User: The target is a bacterial plasmid stabilization protein. The site combines a largely nonpolar, alanine-rich helical surface with a lysine-rich loop and a few acidic residues. How can an antibody Fv cover the nonpolar part while accommodating the charges beside it?

Target sequence: MTYRVVFAPEAEAQLIDLYRFIAEAAAPSIAAAYTEAIIRSCETLAHFPQRGIARDDIRPGLRMTHFKKKTMIAYSIMDETVAVIGIFYGGQDYGALLGGT

Starting Fv: VH: EVQLVQSGAEVKKPGASVKVSCKASGYTFTNYSMHWVRQAPGQGLEWIGGILPANGTPKYRQKFQGRVTMTADTSTSTVYMELSSLRSEDTAVYYCARLALDEEDIEVHFAFLVWGQGTLVTVSS VL: DVQVTQSPSSLSASVGDRVTITCRSSQSLTDSPEPIGLSWYLHKPGKAPQLLIYEISNRASGVPDRFSGSGSGTDFTLTISSLQPEDFATYYCMQASVHLSTFGQGTKVEIK

The two are predicted to dock like this:
Amino acid sequence: MTYRVVFAPEAEAQLIDLYRFIAEAAAPSIAAAYTEAIIRSCETLAHFPQRGIARDDIRPGLRMTHFKKKTMIAYSIMDETVAVIGIFYGGQDYGALLGGT
Amino acid sequence: EVQLVQSGAEVKKPGASVKVSCKASGYTFTNYSMHWVRQAPGQGLEWIGGILPANGTPKYRQKFQGRVTMTADTSTSTVYMELSSLRSEDTAVYYCARLALDEEDIEVHFAFLVWGQGTLVTVSS
Amino acid sequence: DVQVTQSPSSLSASVGDRVTITCRSSQSLTDSPEPIGLSWYLHKPGKAPQLLIYEISNRASGVPDRFSGSGSGTDFTLTISSLQPEDFATYYCMQASVHLSTFGQGTKVEIK
């Protein structure tokens, strides 16, 4: 079964912010390569969406997976859809940010 | 081997300018921002600003805005920091430092891993 | 602007002591929607600063296990579990973002 992968508006905004952040710290080519690789990684969830770790302790239905060492991808699974709901980089406290305050 | 080699010590009079160089080797110069940090005698570390060589865009701490100019020369892999209208309070050791990058995963860390050896600038009347 | 304040400003200790240095930021570093780093440096006279800890708790390559970092929100700690002779130095925390980097005022660790 192949799921459809969608990005919530906040996750799209986080990707744009991450691109800008990396491009100001390093070259734009590094920022583009990194953020494009994140998108490709999220798209692989279409084939194996259960690979992430369940984190219902943070938010009901939440799953998390890593991209490389610094990026956490937050998503949920509904029927035939994987919704990417957050992209977190570096030392962000994704538990607090996803917990609703 | 990533290395940052700075120009030698400078002695200046108040009102003059100083230009300190930082030559980089062992990495792709245009991919990483370069920063300047100083320490005056008896004082702590102070960030001055940084520049991204890829597009030549600098950012300066507001305290130094208008007196500091950072430039990059990609043909020599060298960053320059020029400080004008020197005062005795500008006497310090000036360091260049490169932003840390995880070389395996090409991930940026907000920290300075590689530092130049420092350049003493003395401003005396 | 984010400001960071270290405590204590100096301390005296003996080889083998456990040493704790605190860094407090003027606003939360871990609840920000933007990435913000907190790092720790060792600095000795005549030498360039040395990165010890980056992003709160990660030891830089080659840094001994006796150094550890922790914290969240506004409160961050560097711990040296058993002080060695080479550890007598001044320690700095630094907050960094894409806009600004700010060092704490430093903590001098002196031999008792």

Expert: It has to match both shape and chemistry, since burying nonpolar surface is generally favorable, while burying a charge without a partner is costly. All structures and binding effects here are computed estimates, with no experimental test behind them. Binder residues are marked heavy or light, and numbering runs sequentially along each chain.

User: What does heavy p.Ser33Trp do in CDR-H1?

Expert: The modelled interface deteriorates. Heavy Ser33 hydrogen-bonds to the backbone of target Ala25 through both its hydroxyl and its own backbone. The tryptophan variant cannot be placed reliably, but an indole is plausibly too bulky so close to the helix. The starting Fv remains the working design.

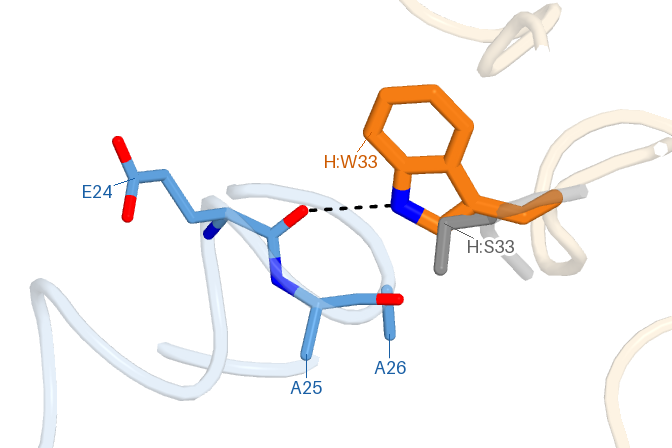
Heavy p.Ser33Trp is shown with the old side chain in gray, the new one in orange, and target Glu24, Ala25 and Ala26 in blue. In every panel, a dashed line is a polar contact in that particular model; a bond that most other predictions lack is treated as absent in the text.

User: And heavy p.Glu107Tyr, in CDR-H3?

Expert: It is predicted to weaken binding, so glutamate stays. Heavy Glu107 lies against target Tyr34, Lys69 and Lys70, hydrogen-bonding to the tyrosine and to the backbone of both lysines. The variant's geometry is uncertain, though a neutral phenol seems unlikely to reproduce the bonds of a compact carboxylate.

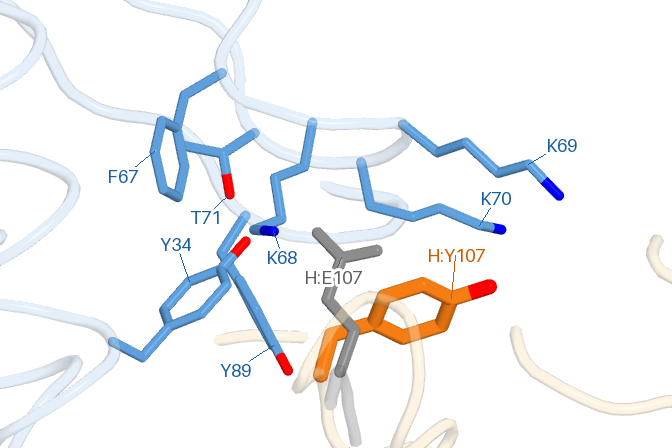
Heavy p.Glu107Tyr is shown among target residues including Tyr34, Lys69 and Lys70.

User: How does light p.Val98Lys fare in CDR-L3?

Expert: By the score it is about level, and valine is retained. Light Val98 touches target Phe21 and Glu24, whereas lysine keeps only the Phe21 contact. No salt bridge to target Glu24 appears, so placing opposite charges near each other does not ensure that they pair.

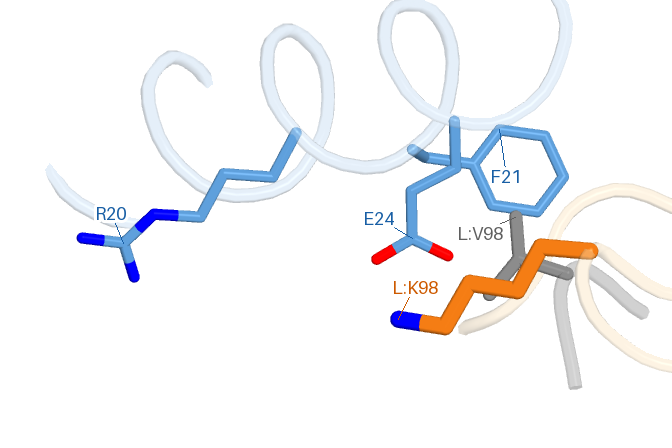
Light p.Val98Lys appears beside target Arg20, Phe21 and Glu24.

User: What about heavy p.Leu52Trp, in CDR-H2?

Expert: This variant is inferior by the score and is set aside. Heavy Leu52 rests against target Ala26. The model offers no dependable arrangement for tryptophan, so crowding against the helix is only an inference.

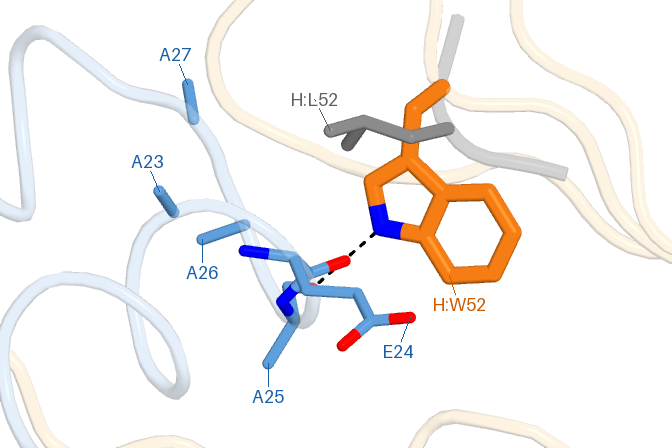
Heavy p.Leu52Trp is drawn with the target stretch from Ala23 to Ala27.

User: What follows from light p.Thr30Lys, in CDR-L1?

Expert: Predicted binding is essentially unchanged, and the edit is not carried forward. Light Thr30 shares a main-chain hydrogen bond with target Asp93, which the lysine only grazes. Elsewhere, light Val98 gains contact with target Ala25. These changes may offset each other, or both may matter little.

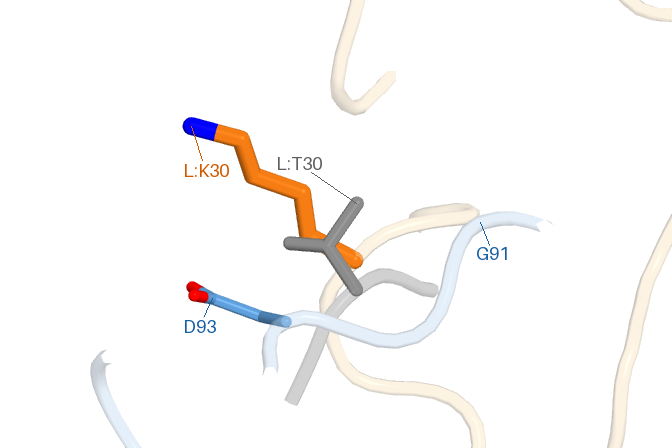
Light p.Thr30Lys is shown near target Gly91 and Asp93.

User: How does heavy p.Leu52Phe compare with the working design?

Expert: The modelled interface deteriorates, and leucine stays. Leucine has a defined contact with target Ala26, while the phenylalanine variant has no trustworthy placement. Together with the tryptophan round, this suggests too little room for an aromatic ring.

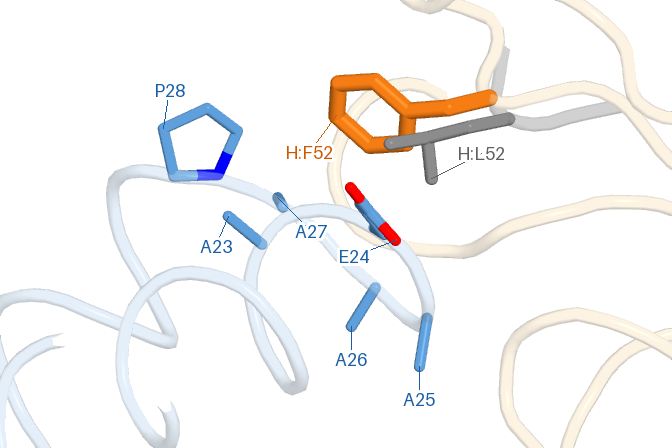
Heavy p.Leu52Phe appears alongside target Ala23 through Pro28.

User: And light p.Val98Ser?

Expert: It makes no appreciable difference by the score, so valine remains. Serine still touches target Phe21 and trades packing against target Glu24 for a hydrogen bond to it. Heavy Ser33 and Lys59 also gain packing against target Ala25 and Glu24, respectively. With valine, lysine and serine faring alike, this position looks tolerant.

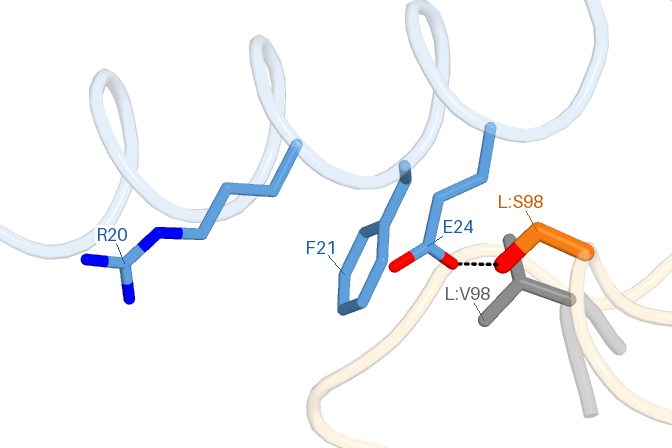
Light p.Val98Ser is drawn with target Arg20, Phe21 and Glu24.

User: What happens with heavy p.Leu52Val?

Expert: The modelled interface improves, and this variant becomes the working design. Where leucine meets target Ala26, valine lies against target Glu24. A shorter branched side chain may let CDR-H2 fit the helix more comfortably, a reading that also fits both aromatic results.

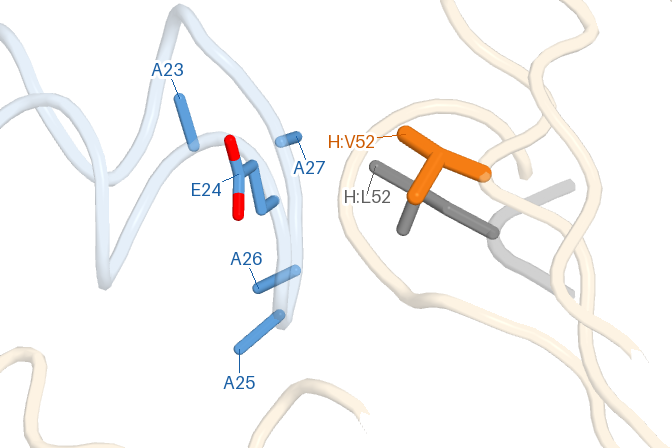
Heavy p.Leu52Val is shown with target Glu24, Ala26 and their neighbors.

User: What about the adjacent position, with heavy p.Pro53Ala?

Expert: This edit is predicted to strengthen binding and joins heavy Val52 in the working design. Neither proline nor alanine touches the target consistently, so direct contacts do not explain the gain. Over in CDR-H3, heavy Ile106 shifts from target Ile30 to Ala33. Removing proline's backbone constraint might let the loops settle differently.

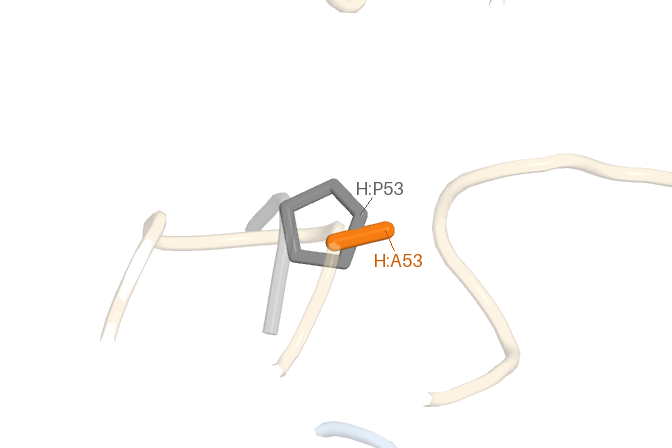
Heavy p.Pro53Ala is shown with no target residue near enough to be drawn.

User: What is the effect of heavy p.Ser33Gly?

Expert: The modelled interface deteriorates sharply, and serine is kept. The hydroxyl's hydrogen bond to the backbone of target Ala25 disappears, and glycine bonds only through its main chain. Heavy Ile106 leaves target Ala33 and Tyr34 for Ile30. Light Thr30 gains a backbone bond to target Asp93, but light Asp31 also comes close to that like charge.

Since tryptophan is also unfavorable here, the position seems to need a side chain that is small yet able to bond to the target backbone. Glycine's flexibility may add to the cost.

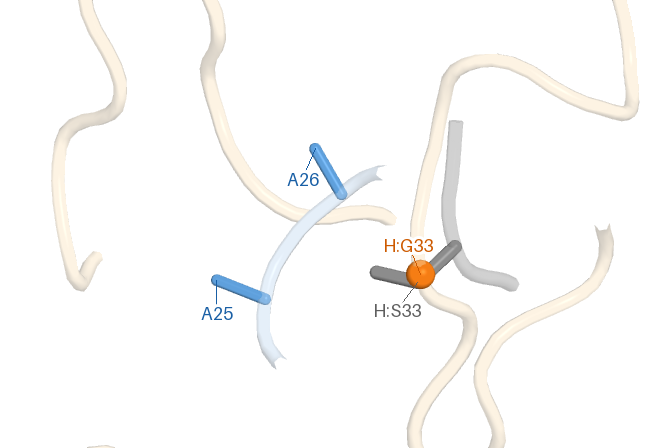
Heavy p.Ser33Gly appears next to target Ala25 and Ala26.

User: How does heavy p.Lys59Arg fare in CDR-H2?

Expert: The score hardly moves, and lysine stays. In the working design, heavy Lys59 only brushes target Glu24, whereas arginine forms a salt bridge with it. The attraction may be offset by the cost of shedding water and immobilizing a long side chain.

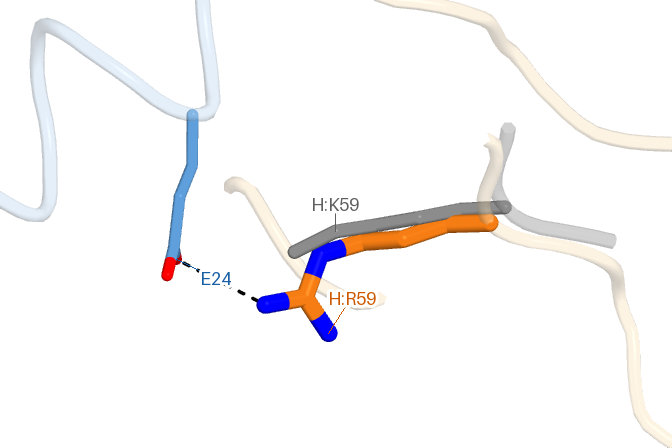
Heavy p.Lys59Arg is drawn with target Glu24.

User: And light p.Pro35Arg, in CDR-L1?

Expert: Binding is predicted to weaken, so the edit is dropped. Light Pro35 sits against target Phe21 and Tyr89, and its ring is well suited to such aromatic partners. Arginine keeps the first contact, loses the second and brings positive charge near target Lys70. Lost packing and repulsion probably both contribute.

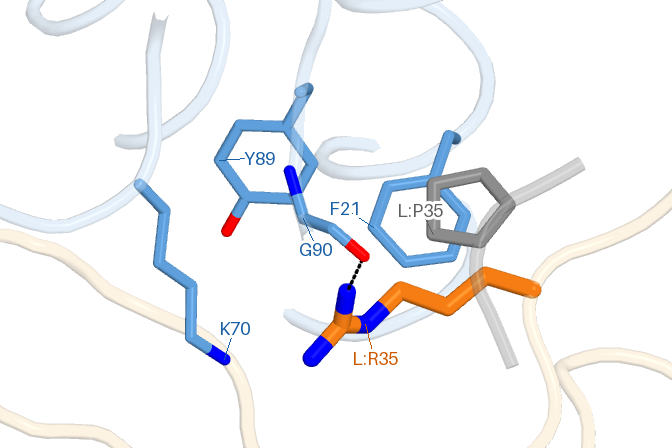
Light p.Pro35Arg is shown with target Phe21, Lys70, Tyr89 and Gly90.

User: What does heavy p.Phe110Leu do in CDR-H3?

Expert: It is superior by the score and enters the working design. Phenylalanine contacts target Ala25, while leucine meets target Phe21, and heavy Val108 now reaches that ring too. The smaller, more flexible side chain may allow a snugger nonpolar cluster there.

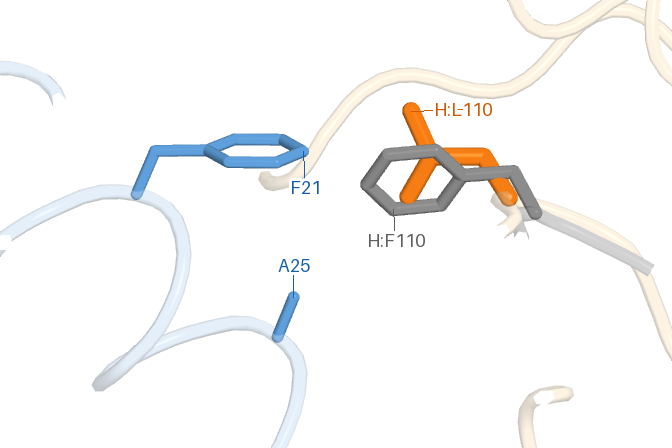
Heavy p.Phe110Leu appears with target Phe21 and Ala25.

User: What about heavy p.Ile106Leu, in the same loop?

Expert: The modelled interface improves, and the edit is carried forward. Isoleucine lies against target Ala33 and Tyr34, whereas leucine settles on target Ile30. The two side chains share the same size and nonpolar character, so the gain probably comes from where they branch. Merely reaching target Ile30 is unlikely to explain it, since isoleucine also does so in the starting Fv.

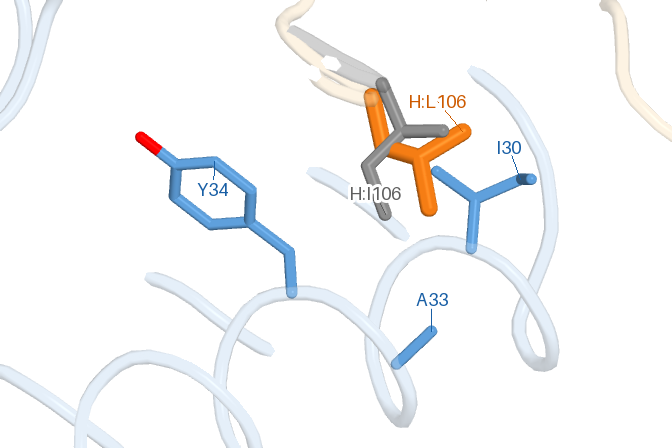
Heavy p.Ile106Leu is drawn with target Ile30, Ala33 and Tyr34.

User: What happens with heavy p.Glu107Lys?

Expert: It is predicted to weaken binding greatly, and glutamate is retained. Lysine touches target Lys70 and Tyr89 but loses the hydrogen bonds to target Tyr34 and to the backbone of target Lys69 and Lys70. Nearby salt bridges go too, from heavy Asp102 to target Lys69 and from heavy Asp105 to target Lys68 and Lys69.

An ammonium group cannot accept hydrogen bonds, and here it faces an already positive loop. Taken with the tyrosine round, this suggests that the carboxylate anchors the acidic stretch of CDR-H3.

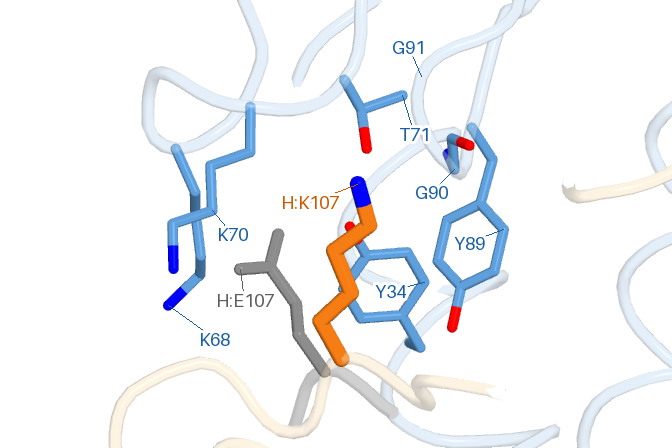
Heavy p.Glu107Lys is shown among target residues including Tyr34, Lys68, Lys70 and Tyr89.

User: Which design comes out best overall?

Expert: The one carrying heavy p.Leu52Val + p.Pro53Ala + p.Ile106Leu + p.Phe110Leu, with the light chain unchanged. It is far superior to the start by the score, and its interface is modelled with confidence.

Final Fv: VH: EVQLVQSGAEVKKPGASVKVSCKASGYTFTNYSMHWVRQAPGQGLEWIGGIVAANGTPKYRQKFQGRVTMTADTSTSTVYMELSSLRSEDTAVYYCARLALDEEDLEVHLAFLVWGQGTLVTVSS VL: DVQVTQSPSSLSASVGDRVTITCRSSQSLTDSPEPIGLSWYLHKPGKAPQLLIYEISNRASGVPDRFSGSGSGTDFTLTISSLQPEDFATYYCMQASVHLSTFGQGTKVEIK

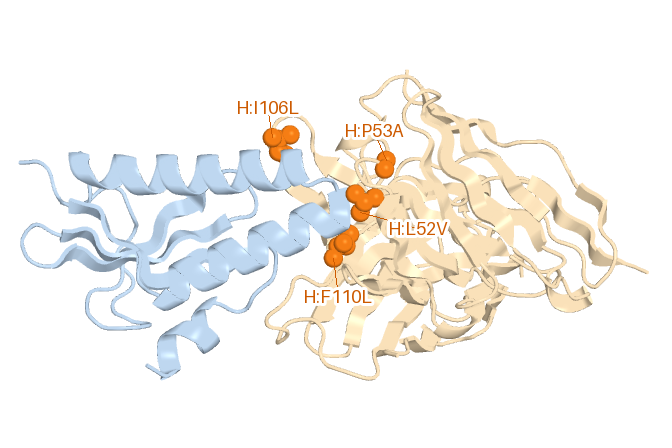
The whole final complex is shown with the target in pale blue, the binder in pale orange, and the side chains that differ from the start as orange spheres.

User: What does this target want from a binder?

Expert: At the lysine-rich loop, the predictions favor acidic partners. Heavy Glu107 is central, bonding to that loop's backbone and to target Tyr34. Around it, heavy Asp102, heavy Asp105 and light Glu55 form salt bridges with the target lysines, although no round tests those three individually.

Along the helical surface, they favor compact residues: serine at heavy 33 to bond to the backbone of target Ala25, valine at heavy 52, and alanine over proline at heavy 53. For nonpolar packing, they favor leucine at heavy 106 against target Ile30, leucine at heavy 110 joining heavy Val108 on target Phe21, and proline at light 35 against target Phe21 and Tyr89.

They disfavor aromatic rings at heavy 52, tryptophan or glycine at heavy 33, tyrosine at heavy 107, and positive charge near target Lys70, whether from heavy 107 or light 35. The edits tried at light 30, light 98 and heavy 59 leave predicted binding about the same, even where they add a hydrogen bond or salt bridge. The modelled gains come from adjusting nonpolar shape while keeping heavy Ser33 and Glu107 in place.